User: The target is a putative gamma-glutamylcyclotransferase from a Gammaproteobacteria bacterium: MYSVFTYGTLQINEIMQSITGKVFEANYGLLENHARYVIKNKVFPGIIPEPGSIVKGVIYHGIDPISLQYLDAFEDDLYERQTLLIFDKLGNELTAEVYIVNNKYRRLLAGKAWDLDTFRRSHLGPYLASCRRFHNSMSREIHGT

The starting design is a 64-residue minibinder: QASRRSQFSPEELQRAFAEVERELTGPEFRELYRQLYEEGLRLGDEEAARAARRFLDFQERLYR

Structure prediction before any mutation:
């Protein structure tokens, strides 16, 4: 079982459910020495290492290998998944999987902070529809249905 | 093995956690799920309506 730290659209539980088909236990978390930026021409963000900065987000627990396969396929080549140390709300240190912008795509970062409220207000509905289409397509590949 | 400690004060960490909690559980977020529920019903998209209803009913329990 895996823990996954999310900082963008996946912080929204309905997005996570639409991609994986499951609901997971979620806690608040923080990732140090990283910063979150807008990705050019995308409604979703990316993070890169940045000393002294902090990324706030949501840790999902009990992610099974199949659910992680959905997430890896959804994030595709734009991100590299890494195992990093994070802090929970109680100050406990734990490891989690984190999707970091792949080095070869860093030029796509706009240098502007990404805002969850703007995404929620402007893009959530259409984004959920695309996530559900992704899940159905991926489900056929994984399960032959 | 030695554990790492946060580079930020407890107050800075608490403010960061409070901000993400507000963003995910606030009234504006609840209103959006209500709108998604109504849109699902209007379009006859039962899966979308049911999903939005679940999150509307349990929103504050989803994050600990």
């Amino acid at each position: 079982m895996y823990s996954v730290f999310t900082y963008g659209t996946l912080q929204i539980n309905e997005i996570m459910q639409s991609i994986t088909g499951k609901v997971f236990e979620a806690n608040y978390g923080l990732l140090e020495n990283h910063a979150r930026y807008v990705i050019k021409n995308k409604v979703f963000p990316g993070i890169i290492p940045e000393p002294g900065s902090i990324v706030k987000g949501v840790i999902y627990h009990g992610i099974d290998p199949i659910s992680l396969q959905y997430l890896d396929a959804f994030e595709d080549d734009l991100y590299e998944r890494q195992t990093l140390l994070i802090f929970d709300k109680l100050g406990n240190e734990l490891t989690a999987e984190v999707y970091i912008v792949n080095n070869k795509y860093r030029r796509l970062l706009a240098g502007k902070a990404w805002d969850l409220d703007t995404f929620r207000r402007s893009h959530l509905g259409p984004y959920l529809a695309s996530c559900r289409r992704f899940h159905n397509s991926m489900s056929r590949e994984i399960h032959g249905t | 093995q030695a554990s790492r400690r946060s580079q930020f004060s407890p107050e800075e960490l608490q403010r960061a956690f409070a901000e993400v909690e507000r963003e995910l559980t606030g009234p504006e977020f609840r209103e959006l799920y209500r709108q998604l529920y109504e849109e699902g019903l209007r379009l006859g998209d039962e899966e979308a309506a049911r999903a939005a209803r679940r999150f509307l009913d349990f929103q504050e329990r989803l994050y600990r």

Where do they meet?

Expert: All structures and binding outcomes here are computed predictions, with no assay behind them. The binder's opening loop and first helix lie along target strands carrying Tyr28, Leu30, Glu32 and Lys56. Its second and third helices face helical target residues, including Glu14, Arg120 and Leu124, and its tail reaches the target's Asn13 and Ala26. Each step mutates the template, meaning the best design so far, and is compared with it.

User: Is F8Y with E28N better, worse or a tie?

Expert: Worse, by prediction. In the template, binder Phe8 rests against the target's Glu32 and Ile54, while binder Glu28 forms salt bridges with the target's Arg120 and Arg121. Asparagine removes that charge, but the variant cannot be placed reliably, and either mutation could be responsible.

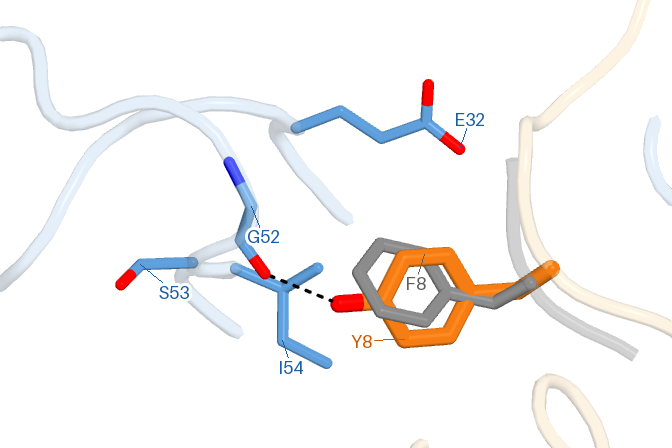
F8Y near target Glu32 and Ile54, with the old side chain gray, the new one orange and target residues blue. The close-ups each come from a single predicted structure, whose polar contacts are dashed; the description keeps to bonds found in a majority of the models.

User: Would Q7S with L24A give me a better binder?

Expert: No, a worse one is predicted. Binder Gln7 touches the target's Glu32 and hydrogen-bonds to it through the backbone. Binder Leu24 nestles against the target's Gln11, Ile12 and Leu116. Alanine would fill less of that space, though an uncertain pose and paired mutations leave the cause open.

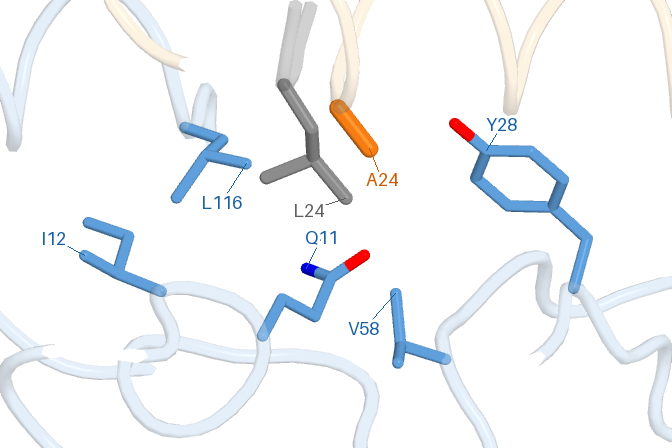
L24A near target Gln11, Ile12 and Leu116.

User: Would F8Y alone be a setback?

Expert: No, in the predictions it is more like standing still. Binder Tyr8 keeps the ring's contacts with target Glu32 and Ile54, and its hydroxyl adds no hydrogen bond. That suggests the first step's loss comes from E28N or the combination. The starting design remains the template.

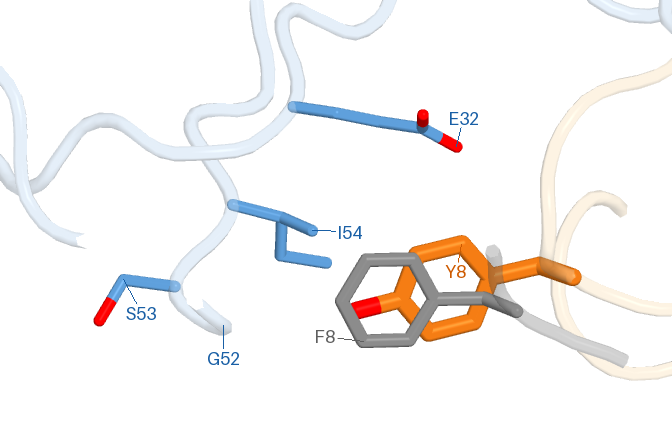
F8Y beside target Glu32, Gly52 and Ile54.

User: How would you tag V20S with E23N?

Expert: Predicted to be worse. Binder Val20 sits against the target's Tyr28, Lys56 and Gly57. Binder Glu23 touches target Leu116, close to the like charges of Asp115 and Asp117. Serine's weaker nonpolar contact might outweigh any relief from that repulsion, but no dependable pose emerges to check this.

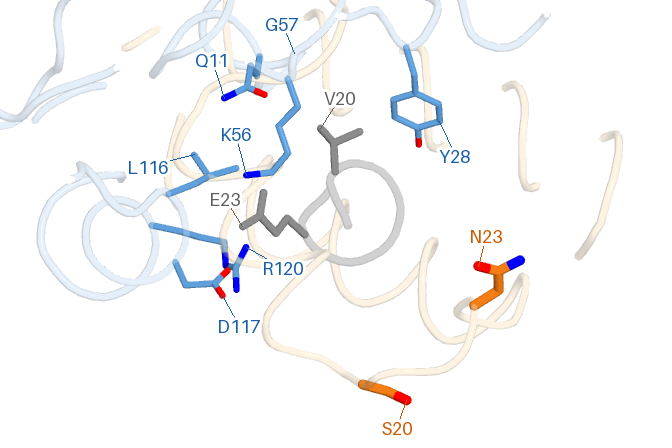
V20S and E23N laid onto the earlier design's pose, near target Tyr28, Lys56, Leu116 and Asp117.

User: Would ordering V20I with Y33Q get me a better binder?

Expert: No, the expectation is a worse binder. Isoleucine adds bulk where binder Val20 meets target Tyr28, and glutamine replaces binder Tyr33, a ring lying against target Glu14. The modelled placement is again unreliable, so crowding and the missing ring cannot be told apart.

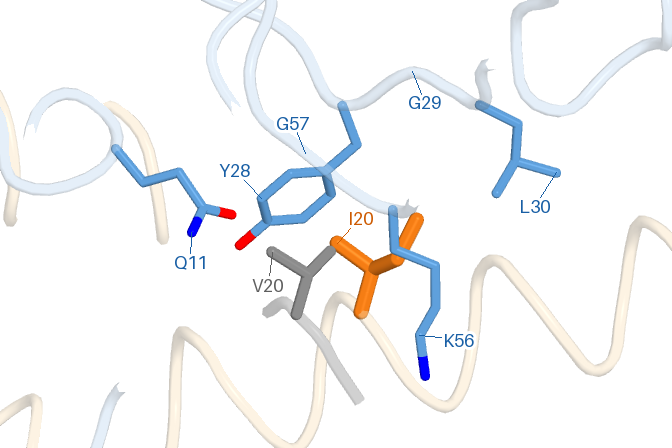
V20I near target Tyr28, Lys56 and Gly57.

User: Would F17Y with L32A be a step backward?

Expert: No, it is a predicted step forward. Binder Tyr17 keeps phenylalanine's contacts with the target's Tyr28, Gly29, Leu30, Asp88 and Lys89, and adds hydrogen bonds to the backbone of Phe87, Asp88 and Lys89. In the binder's second helix, Ala32 touches target Arg120, whereas leucine touched Leu124. The new bonds are a plausible explanation, though neither mutation is tested alone. Both enter the template.

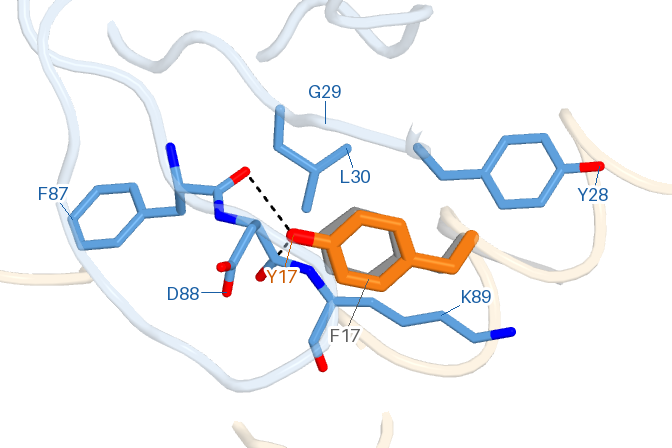
F17Y among target Tyr28, Leu30, Phe87, Asp88 and Lys89.

User: Better, worse or a tie for F29M?

Expert: Far better, as computed, and it joins the template. Binder Phe29, in the second helix, contacts the target's Ile12, Leu116, Arg120 and Leu124; methionine retains only Ile12 and Arg120. Binder Glu28 trades its salt bridge with Arg120 for simple contact and escapes the like charge of Asp117. Binder Leu62 gains contact with target Val23 and a backbone hydrogen bond with Ala26. A flexible side chain may let the whole binder settle more comfortably.

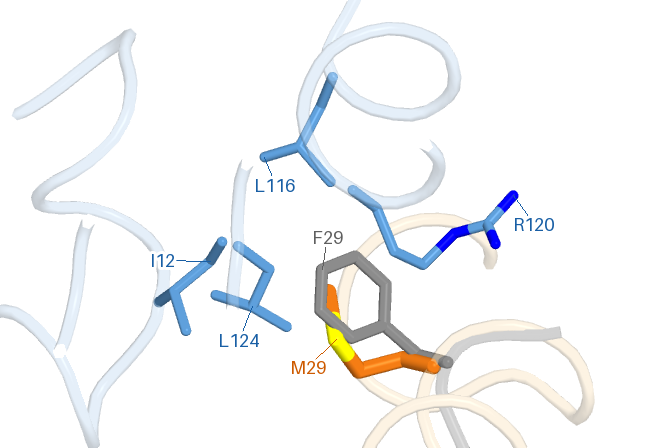
F29M near target Ile12, Leu116, Arg120 and Leu124.

User: Would Y63I improve on what I have now?

Expert: No, binding is predicted to worsen. Tyr63, in the binder's tail, hydrogen-bonds to the backbone of target Gln11 and Asn13 while its ring lies among Asn13, Ala26, Tyr28 and Val58. Isoleucine reaches only Asn27 and Tyr28, probably because it is shorter and has no hydroxyl.

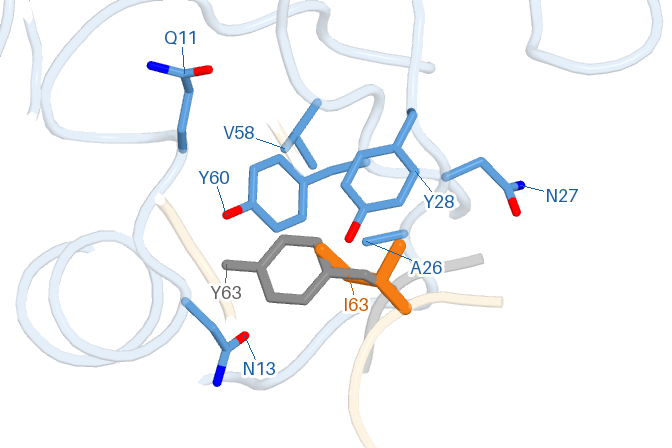
Y63I near target Gln11, Asn13, Ala26 and Tyr28.

User: Would T25F set the binder back?

Expert: Yes, modelled binding worsens. Threonine and phenylalanine alike only graze target Tyr28 from the binder's first helix. Elsewhere, binder Glu21 loses its salt bridge with target Lys89, and binder Tyr63 loses its hold on target Asn13. The added bulk may disturb the fit without supplying a useful contact.

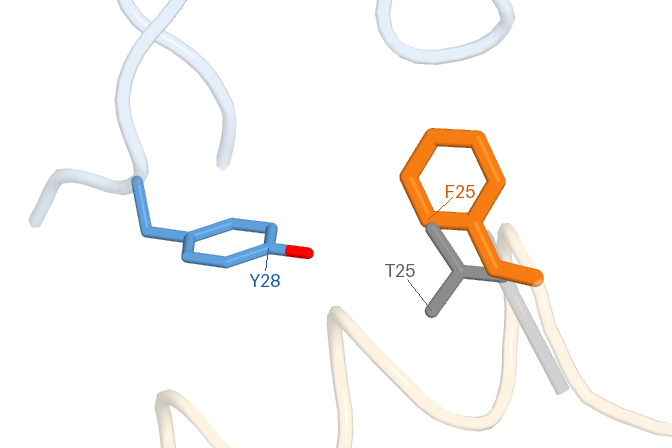
T25F beside target Tyr28.

User: Which tag does R5V get?

Expert: A predicted tie, so the template stands. Arg5, in the binder's opening loop, just brushes target Phe87, and valine makes no lasting contact. There seems to be little here to lose.

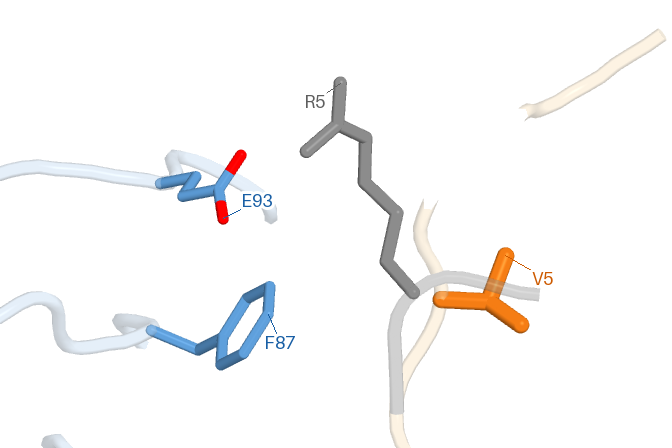
R5V near target Phe87 and Glu93.

User: Would L24N be a better binder to order?

Expert: No, it is predicted to be far worse. Binder Leu24 lies against the target's Gln11 and Ile12, and with asparagine the binder has no trustworthy placement. Together with the earlier variant containing L24A, this suggests the spot needs a sizeable nonpolar side chain.

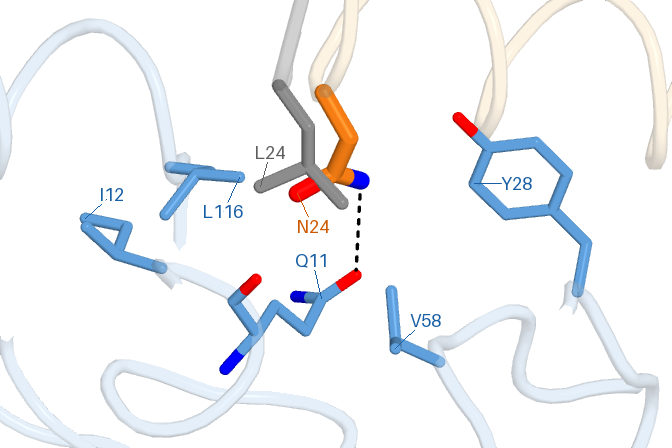
L24N near target Gln11, Ile12 and Leu116.

User: Would Y63F be a backward move?

Expert: Yes, predicted binding worsens. The binder's ring still meets target Ala26, Tyr28 and Val58, but the hydrogen bonds to Gln11 and Asn13 vanish. Binder Arg64 also loses a backbone bond with target Tyr28. Since only the hydroxyl is removed, it appears to help secure the tail.

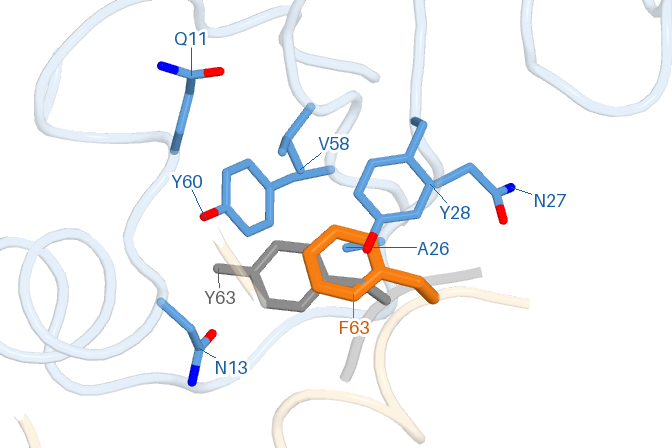
Y63F among target Gln11, Asn13, Tyr28 and Val58.

User: And R5N with Y63F: better, worse or a tie?

Expert: Far worse, by prediction. Binder Asn5 gains a hydrogen bond to target Glu93, but binder Phe63 has no persistent target contact, and its neighbours Leu62 and Arg64 lose their backbone bonds with target Ala26. The tail seems to come loose. The loss exceeds that of Y63F alone, though R5N is not tested separately.

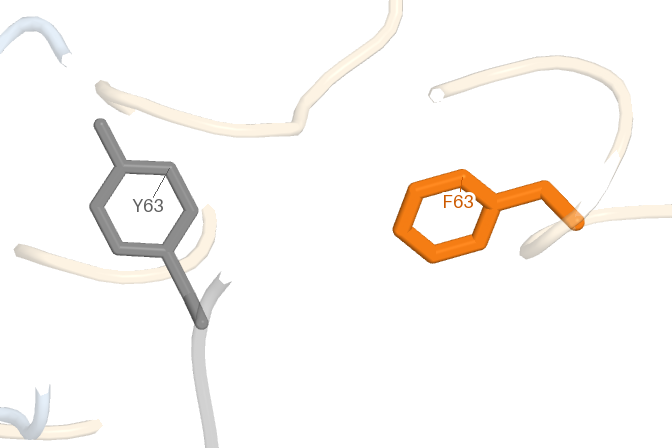
Y63F with the old binder laid onto the new pose, where no target residue is close enough to be drawn.

User: Would E21Y give me a better binder?

Expert: No, a worse one is expected. Glu21, in the binder's first helix, touches target Tyr28 and forms a salt bridge with Lys89. Tyrosine keeps the contact but cannot pair charges, and binder Glu23 also loses its bridge to target Lys56. Those lost pairings may explain the decline.

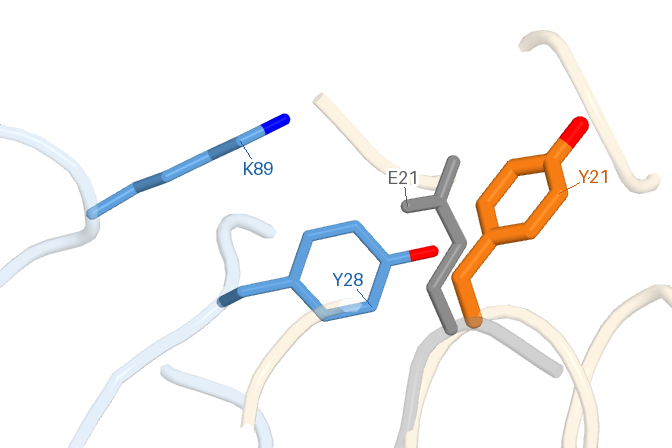
E21Y near target Tyr28 and Lys89.

User: Would E47L be a step backward?

Expert: No, the prediction stays about level, and the template is unchanged. Glu47, in the binder's third helix, touches target Arg132 without a salt bridge. Leucine gives up that contact, which apparently contributes little.

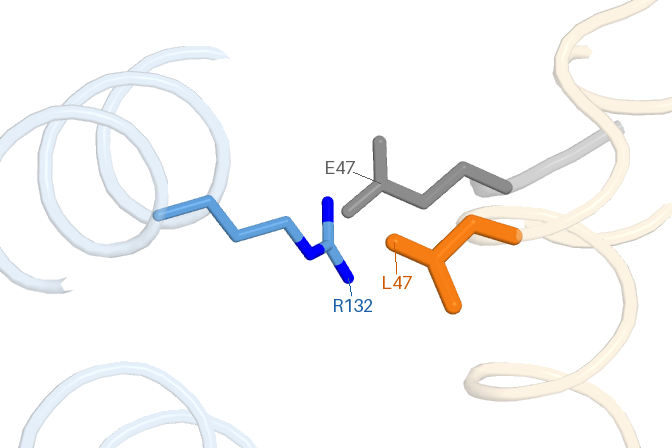
E47L near target Arg132.

User: What is the tag for A51R?

Expert: Better, as modelled, and it enters the template. Ala51, in the binder's third helix, hardly reaches the target's Glu14 and Arg132. The longer arginine forms a salt bridge with Glu14 and lies against Arg132, which binder Glu47 no longer touches. The bridge appears to outweigh having two positive charges close together.

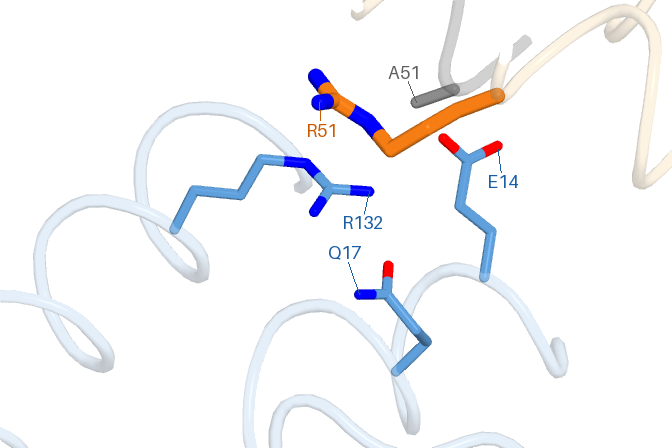
A51R near target Glu14, Gln17 and Arg132.

User: Would ordering A16L get me something better?

Expert: No, it is predicted to be worse. Ala16, in the binder's first helix, touches target Leu30, and leucine reaches Ile54 too. Binder Tyr33 gains a hydrogen bond to target Glu14, but binder Phe8 loses target Gly52, and binder Phe55 loses target Gln17 and Val23. The larger side chain may nudge the binder out of position.

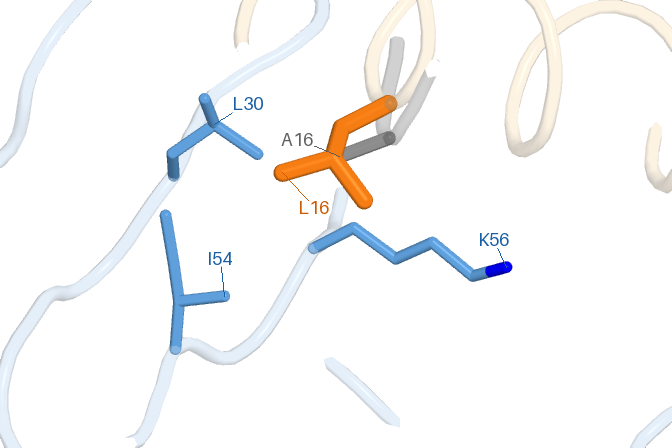
A16L near target Leu30, Ile54 and Lys56.

User: Would Y63I be a setback on this template?

Expert: Yes, and the predicted loss is large. Binder Tyr63 bonds to the backbone of target Gln11 and Asn13 and rests among Ala26, Tyr28 and Val58, whereas isoleucine now holds on to none of them. Binder Phe55 also loses target Asn13. Again, the site seems to need both ring and hydroxyl.

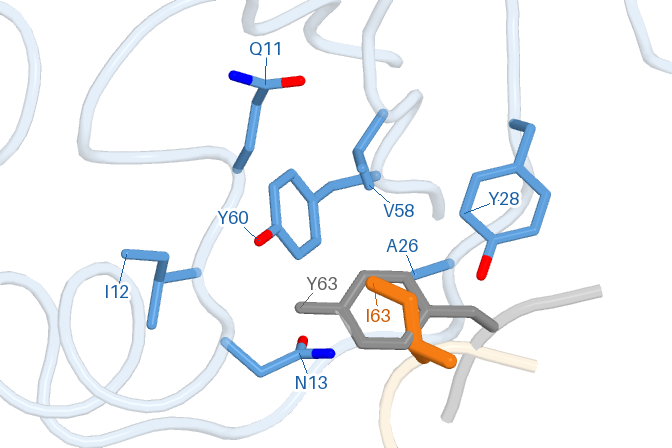
Y63I near target Gln11, Asn13, Tyr28 and Val58.

User: Is L13F better, worse or a tie?

Expert: Worse, in the computed comparison. Leu13, in the binder's first helix, contacts target Leu30, and phenylalanine adds Ile54 and Phe87. However, binder Glu21 loses its bridge to target Lys89, and binder Phe55 loses target Val23. As with A16L, extra local contact may compromise the fit elsewhere.

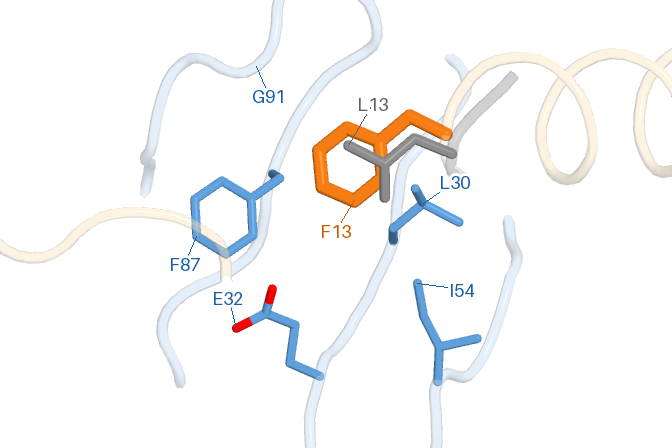
L13F near target Leu30, Ile54 and Phe87.

User: Which design is best overall?

Expert: The one carrying F17Y, F29M, L32A and A51R. It is predicted to bind far better than the starting design, with a confidently modelled interface.

Its sequence is: QASRRSQFSPEELQRAYAEVERELTGPEMREAYRQLYEEGLRLGDEEAARRARRFLDFQERLYR

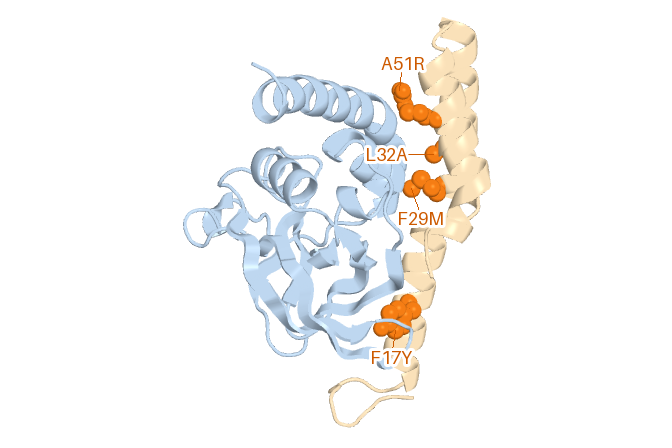
The final complex, with the target pale blue, the binder pale orange and side chains that differ from the start as orange spheres.

User: So what does this target want from a binder?

Expert: The predictions favor tyrosine at binder position 63, bonding to the backbone of target Gln11 and Asn13, and nonpolar leucine at 24, against target Ile12. They prefer flexible methionine to phenylalanine at binder position 29. They also favor charge pairs: binder Arg51 with target Glu14, and binder Glu21 with target Lys89. Binder Tyr17, bonding to the target backbone around Asp88, is favored together with Ala32, though their separate contributions are unknown.

Binder positions 5 and 47 look tolerant, and position 8 accepts phenylalanine or tyrosine. Binder Val20 is worth keeping, although its replacements come only in paired mutations. The predictions argue against extra bulk at binder positions 13, 16 and 25, asparagine at 24, and removing the ring or hydroxyl at 63. They favor side chains that fit their spot while leaving the rest of the interface seated.